# Tuning a nanobody against Lactobacillus acylphosphatase

The target was acylphosphatase from Lactobacillus: METWKLVVSGLVQGVGFRWSVLNYAQSLGINGTVKNNADSTVTIILQADKQTVNSFIQNLPKHISPFAKIENIQAEELPGVEKMHDFHVLY

The starting nanobody, numbered sequentially rather than by an antibody scheme, was: QLQLVESGGGLVQAGGSMRLSCAASGTISRYIMGWHRQAPGKQRELVAKIVGGLPLYDDSVKGRFTISRDNTKNTVYLQMNSLKVEDTAVYYCAAQGFNDDEPAYWGQGTQVTVSS

Backbone model:
């Protein structure tokens, strides 16, 4: 099971984006976290294979608050991350 | 308005290699960049794309083709190895916004012909 770090930029803080991500990830049974960053981006950690992560990214705009807008998503694999057991918001 | 210009196409023997380039007129970092192809008499089909830095390939090219991007040069590449006659097509560079269902910008295409 791979672990992927996604950094999302755009209008993604203060618009219900993290809660949309939580609900969407839980609906897919994907474990991980979501966190607002100090630079106004949002970090999403997903534990899933490449195809699942790609599908998540492609469908995310359809599952987020209408007040949010994605401008860019940067993805990188994180090695050596221990298995997570749920999805939750980090503060 | 993003303009895309493909280059690198031509004639190649089966089993050979070829590298396509796609030069963009502006910043590509905010786009899903991809390569599509259209063979004679067929519909245009996705070959490869980079979604948030994550490459994805059609099964017909997996293991033979490699997509890459250089955001500092606003350029996308398709390295094509172990070419087959079936790879003969016009290859198009495409850019798609993260909120779009389909590419918004297309290049004019570059012909790749693989001879036996």
């Amino acid at each position: 099971m791979e672990t992927w770090k996604l950094v999302v930029s755009g209008l993604v803080q203060g618009v219900g984006f993290r809660w949309s991500v939580l609900n969407y990830a839980q609906s897919l049974g994907i474990n991980g976290t979501v966190k607002n960053n100090a630079d106004s981006t949002v970090t999403i950690i997903l534990q899933a294979d490449k195809q699942t992560v790609n599908s998540f990214i492609q469908n995310l705009p359809k599952h987020i608050s209408p007040f949010a807008k994605i401008e860019n998503i940067q993805a990188e694999e994180l090695p050596g991350v221990e298995k997570m057991h749920d999805f939750h918001v980090l503060y | 308005q993003l303009q895309l210009v493909e280059s690198g196409g031509g004639l190649v023997q089966a089993g050979g290699s070829m590298r396509l380039s796609c030069a963009a007129s502006g910043t590509i970092s905010r786009y899903i960049m991809g390569w599509h192809r259209q063979a004679p008499g067929k519909q245009r089909e996705l070959v490869a794309k980079i979604v948030g830095g994550l490459p994805l390939y059609d099964d017909s090219v997996k293991g033979r083709f490699t997509i890459s991007r250089d955001n500092t040069k606003n350029t996308v590449y398709l390295q094509m190895n172990s070419l087959k006659v079936e790879d003969t097509a016009v290859y198009y560079c495409a850019a798609q916004g993260f909120n779009d269902d389909e590419p918004a910008y297309w290049g004019q295409g570059t012909q790749v012909t693989v001879s036996s």

Every structure and outcome here was computed by a predictive model, not measured in an experiment.

## The CDR2 and CDR3 contacts

The first mutant, L54Y/L56Q, changed two leucines in the binder's CDR2 loop. L54 lay against the target's W4, V53 and N54, while L56 rested on target N54. The pair was judged likely to be detrimental to binding, relative to the starting design.

The mutant could not be placed reliably on the target. Tyrosine may have been too bulky, or glutamine too polar, but their effects could not be separated. The starting design remained the incumbent, the best design so far.

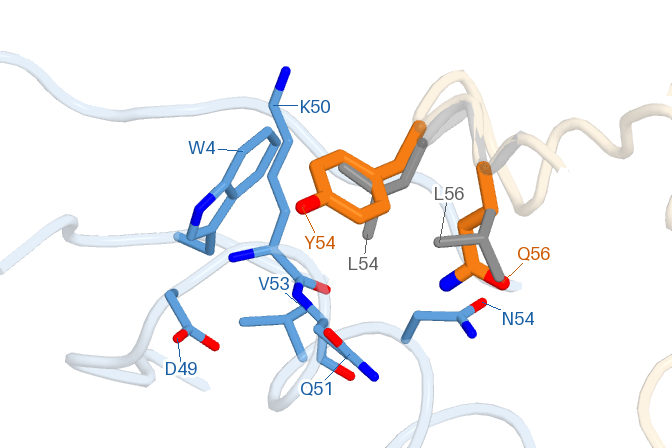
L54Y/L56Q overlaid on the earlier pose, with old side chains in gray, new ones in orange, and target residues including W4, V53 and N54 in blue. Each close-up shows one of several predicted models, with close polar atoms joined by dashes; the discussion ignores those that don't recur across predictions.

F98R altered the binder's CDR3, where phenylalanine sat against the target's I57, I70, N72 and I73. Relative to the incumbent, predicted binding deteriorated. No dependable complex emerged, but a patch so rich in isoleucine would plausibly offer little compensation for burying arginine's charge.

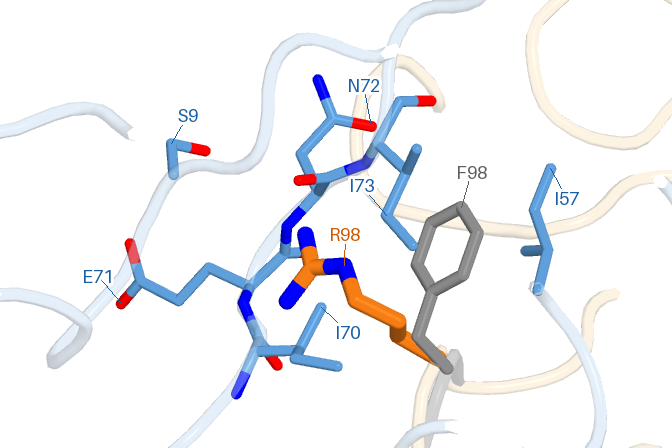
F98R overlaid on the earlier pose, near target I57, I70, N72 and I73.

Next door, N99F replaced a binder asparagine that hydrogen-bonded to the backbone of target I70. The computed effect on binding was detrimental, and the binder's position became uncertain. A phenylalanine side chain cannot make that bond, which suggested that added hydrophobic surface was no substitute for a polar partner here.

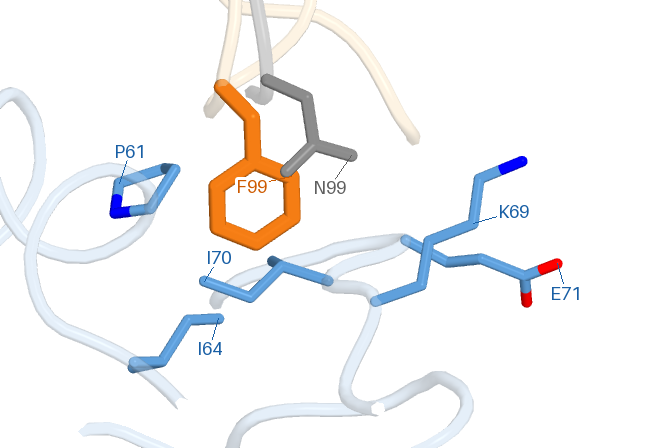
N99F overlaid on the earlier pose, near target K69, I70 and E71.

Back in CDR2, G52F added a ring to a glycine whose backbone hydrogen-bonded with that of target A75. Following this mutation, the binder was expected to hold the target less tightly. It had no well-defined placement. Glycine fits tight spaces and allows unusual backbone angles, so phenylalanine may have crowded the target strand or distorted the loop.

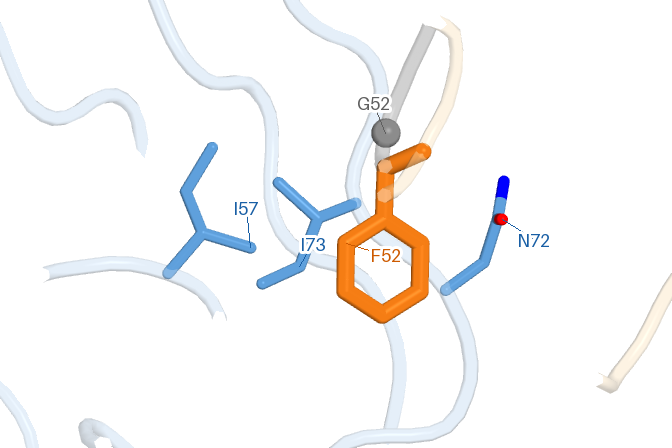
G52F with target I57, N72 and I73.

## Around the rim and the target helix

D101N removed a negative charge from the binder's CDR3, at a residue that only grazed target K62. The mutation was predicted to be neutral for binding. Asparagine kept the same marginal contact, suggesting that the charge contributed little in this arrangement. The incumbent kept D101.

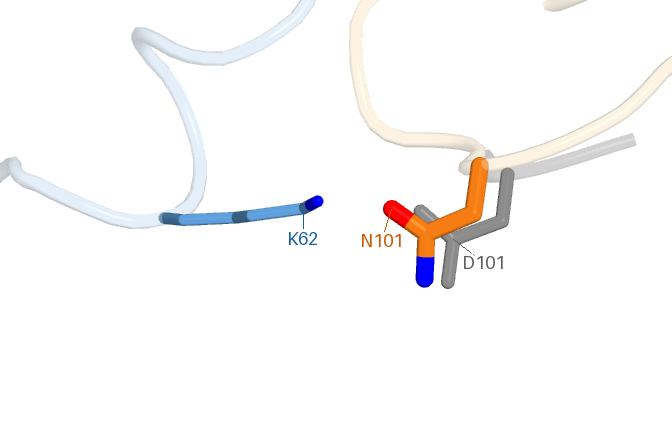
D101N with target K62.

I32L moved a side-chain branch in the binder's CDR1, where isoleucine made light contact with target Q58. Modelled binding deteriorated against the incumbent, and no trustworthy pose was found. So slight an original contact did not explain the loss.

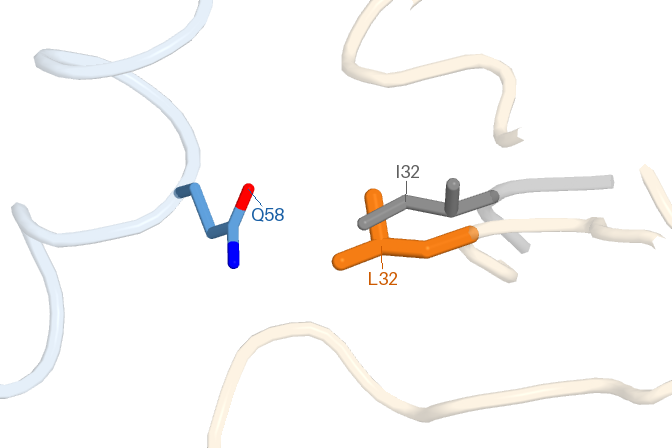
I32L with target Q58.

R30S/L56H combined changes in two binder loops. R30 skimmed the target's E71 and N72, and L56 leaned on target N54. The predicted effect on binding was unfavorable, with the complex left unresolved. Losing a positive charge near target E71 could have mattered, as could putting a more polar ring at binder position 56, but neither was tested alone.

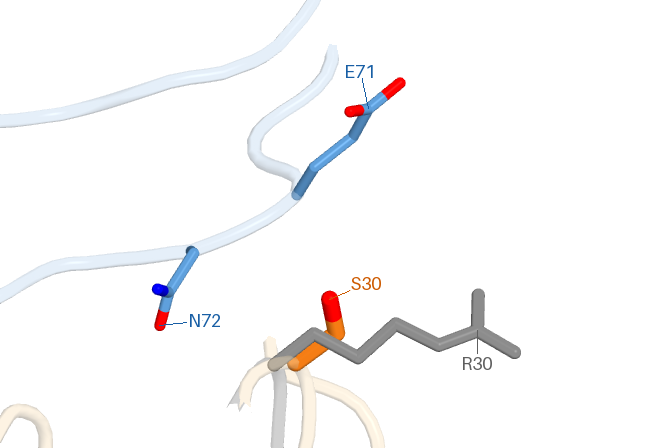
R30S with target E71 and N72.

V51Q put an amide in place of a CDR2 valine that nestled against I57 and Q58 on the target helix. Following the mutation, the binder was expected to bind less tightly. Its new contacts could not be established. Glutamine was probably too long or too polar for a spot beside the target's hydrophobic I57.

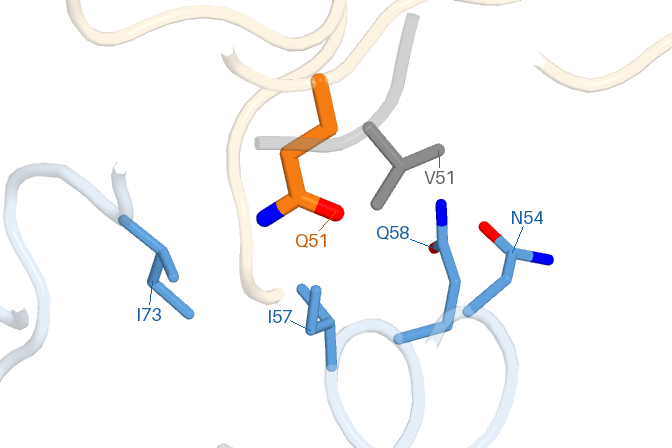
V51Q overlaid on the earlier pose, near target N54, I57, Q58 and I73.

K49H changed a CDR2 lysine that just reached the target's N54 and Q58. It was judged likely to be detrimental to binding, and gave no reliable arrangement of the two proteins. The faint original contacts offered little explanation, though a rigid ring may have been harder to accommodate than a flexible chain.

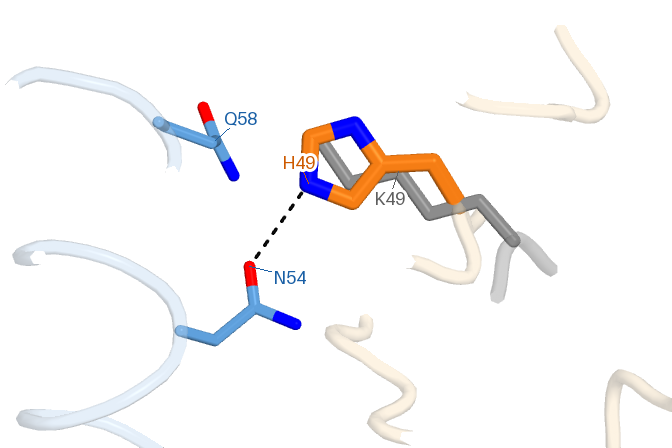
K49H with target N54 and Q58.

## The hydrophobic side chains of CDR2 and CDR3

F98I returned to the binder ring that covered target I57, I70, N72 and I73. Computed binding deteriorated relative to the incumbent, still the starting design, and the pose was uncertain. Since both arginine and isoleucine fell short, the patch seemed to favor phenylalanine's broad, flat shape as well as its hydrophobicity.

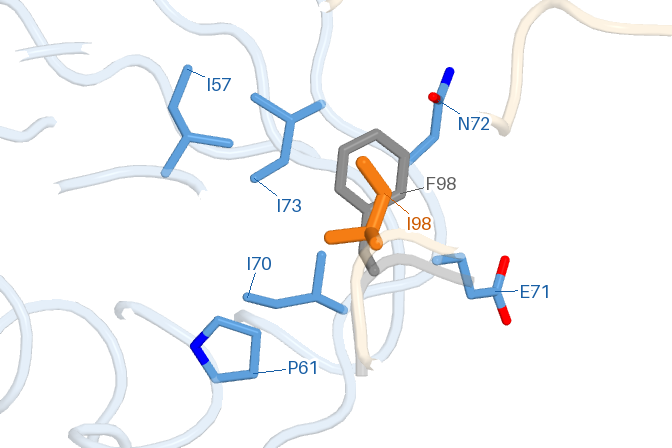
F98I with target I57, I70, N72 and I73.

L56F enlarged the CDR2 leucine that rested on target N54. The predicted effect on binding was strongly favorable.

F56 still lay against target N54, and the backbone of binder P55 gained a hydrogen bond to that same residue. The ring may have offered a broader nonpolar face to the helix and settled the neighboring backbone into place. This mutant became the incumbent.

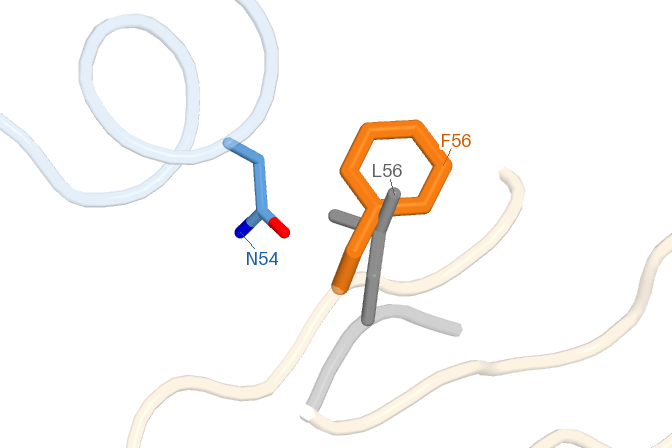
L56F with target N54.

On that background, L54I reshaped the binder leucine that now contacted target W4, K50, V53 and N54. Following this mutation, the binder was expected to bind far less tightly.

Isoleucine kept the target's W4, K50 and V53 but traded N54 for A75. The backbone bond to target A75, made by binder G53 in the incumbent, shifted to G52. Binder P55 lost its bond to target N54, although binder V51 gained contact with target N54 and Q58. Branching closer to the backbone apparently nudged the whole loop into a poorer fit, and the mutation was dropped.

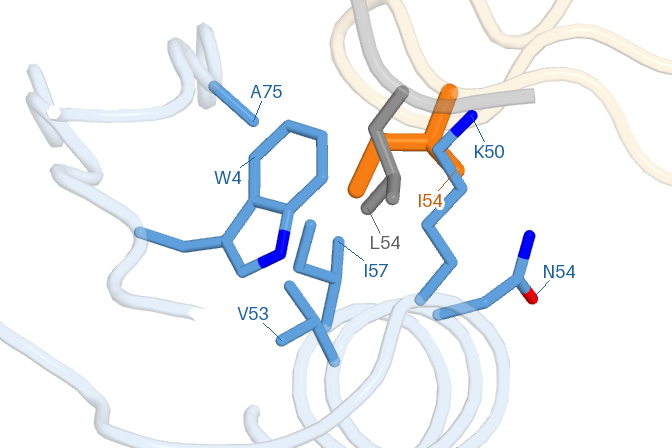
L54I with target W4, K50, V53, N54 and A75.

L54Y placed tyrosine at the same binder position, facing target W4, K50, V53 and N54, this time as a single mutation. It was judged likely to be highly detrimental to binding, and no credible pose emerged. Together with the isoleucine result, this suggested a site closely matched to leucine, intolerant of extra bulk or different branching.

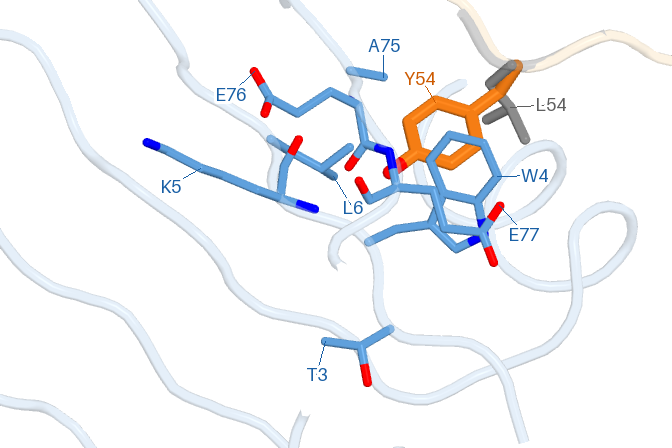
L54Y overlaid on the earlier pose, near target W4, L6, A75 and E77.

F56Q/F98L replaced two binder rings: F56, against target N54, and F98, against target I57, I70, N72 and I73. Relative to the incumbent, predicted binding deteriorated sharply, and the binder could not be positioned with confidence. The loss was consistent with a preference for phenylalanine at both sites, though each mutation's share was unknown. Both rings stayed.

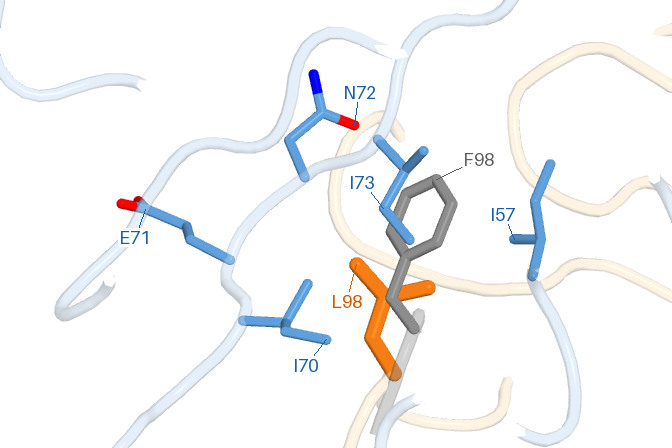
F98L with target I57, I70, N72 and I73.

## The strand edge and the helix's polar side chains

G53E gave a charged side chain to the CDR2 glycine whose backbone paired with that of target A75. The modelled effect on binding was favorable.

E53 preserved the backbone hydrogen bond and added contact with target E76. Because both residues are acidic, the gain more plausibly came from extra packing or a less floppy loop than from attraction between them. The incumbent now carried G53E/L56F.

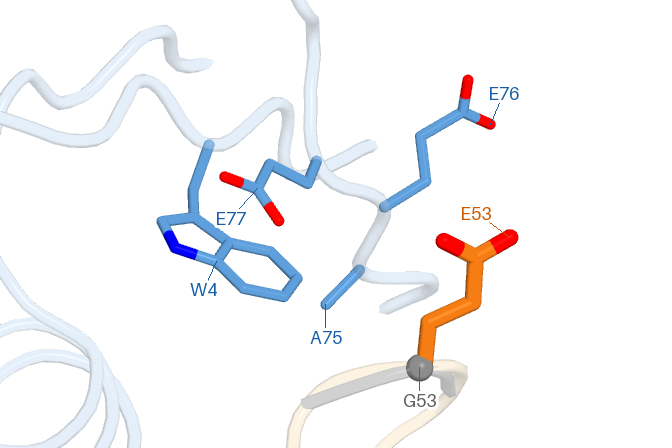
G53E with target W4, A75, E76 and E77.

K49S/D101P removed two binder charges. In the incumbent, K49 hydrogen-bonded to target Q58, and D101 formed a salt bridge with target K62. Following these mutations, the binder was expected to bind far more tightly.

S49 hydrogen-bonded to target N54 and Q58, while P101 sat against target P61 and K62. Binder I32 gained packing with target I57 and Q58, as did binder V51 with target N54. In exchange, binder E53 lost its contacts with target A75 and E76, and binder P55 lost its bond to target N54. A shorter residue at 49 may have let the helix draw closer, and proline may have stiffened CDR3, but neither could be credited alone. Both were kept.

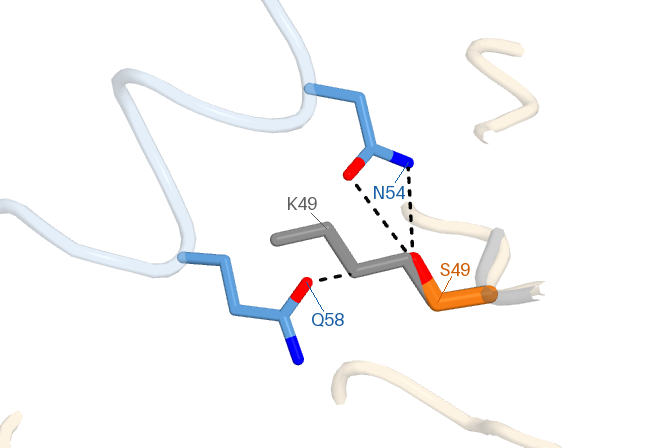
K49S with target N54 and Q58, the old binder overlaid on the new pose.

## The whole interface

The best design, K49S/G53E/L56F/D101P, was predicted to bind far better than the start: QLQLVESGGGLVQAGGSMRLSCAASGTISRYIMGWHRQAPGKQRELVASIVGELPFYDDSVKGRFTISRDNTKNTVYLQMNSLKVEDTAVYYCAAQGFNDPEPAYWGQGTQVTVSS

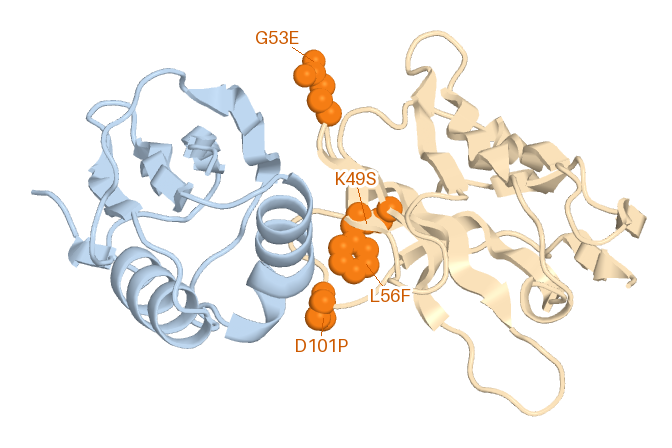
The final complex, with the target in pale blue, the binder in pale orange, and the side chains of K49S/G53E/L56F/D101P as orange spheres.

In this confidently modelled interface, the predictions favored hydrophobic side chains of particular shapes. On the binder, these were leucine at 54 against target W4 and V53, valine at 51 beside target I57, and phenylalanine at 98 over target I57, I70 and I73. They also favored phenylalanine at binder position 56, which ended up spanning target Q51, N54 and S55.

Around that core, they favored binder N99 for its bond to the backbone of target I70, along with isoleucine at 32 and glycine at 52. Binder S49 and P101 were favored as a pair, supplying hydrogen bonds and packing along the target's helical face. Glutamate at binder position 53 helped when introduced, although its contacts did not persist.

The predictions argued against charge at binder position 98, a long polar side chain at 51, and rings at 49, 52, 54 or 99. Even the conservative swaps I32L, L54I and F98I weakened computed binding, so this target appeared to want the shape of each side chain matched as carefully as its chemistry.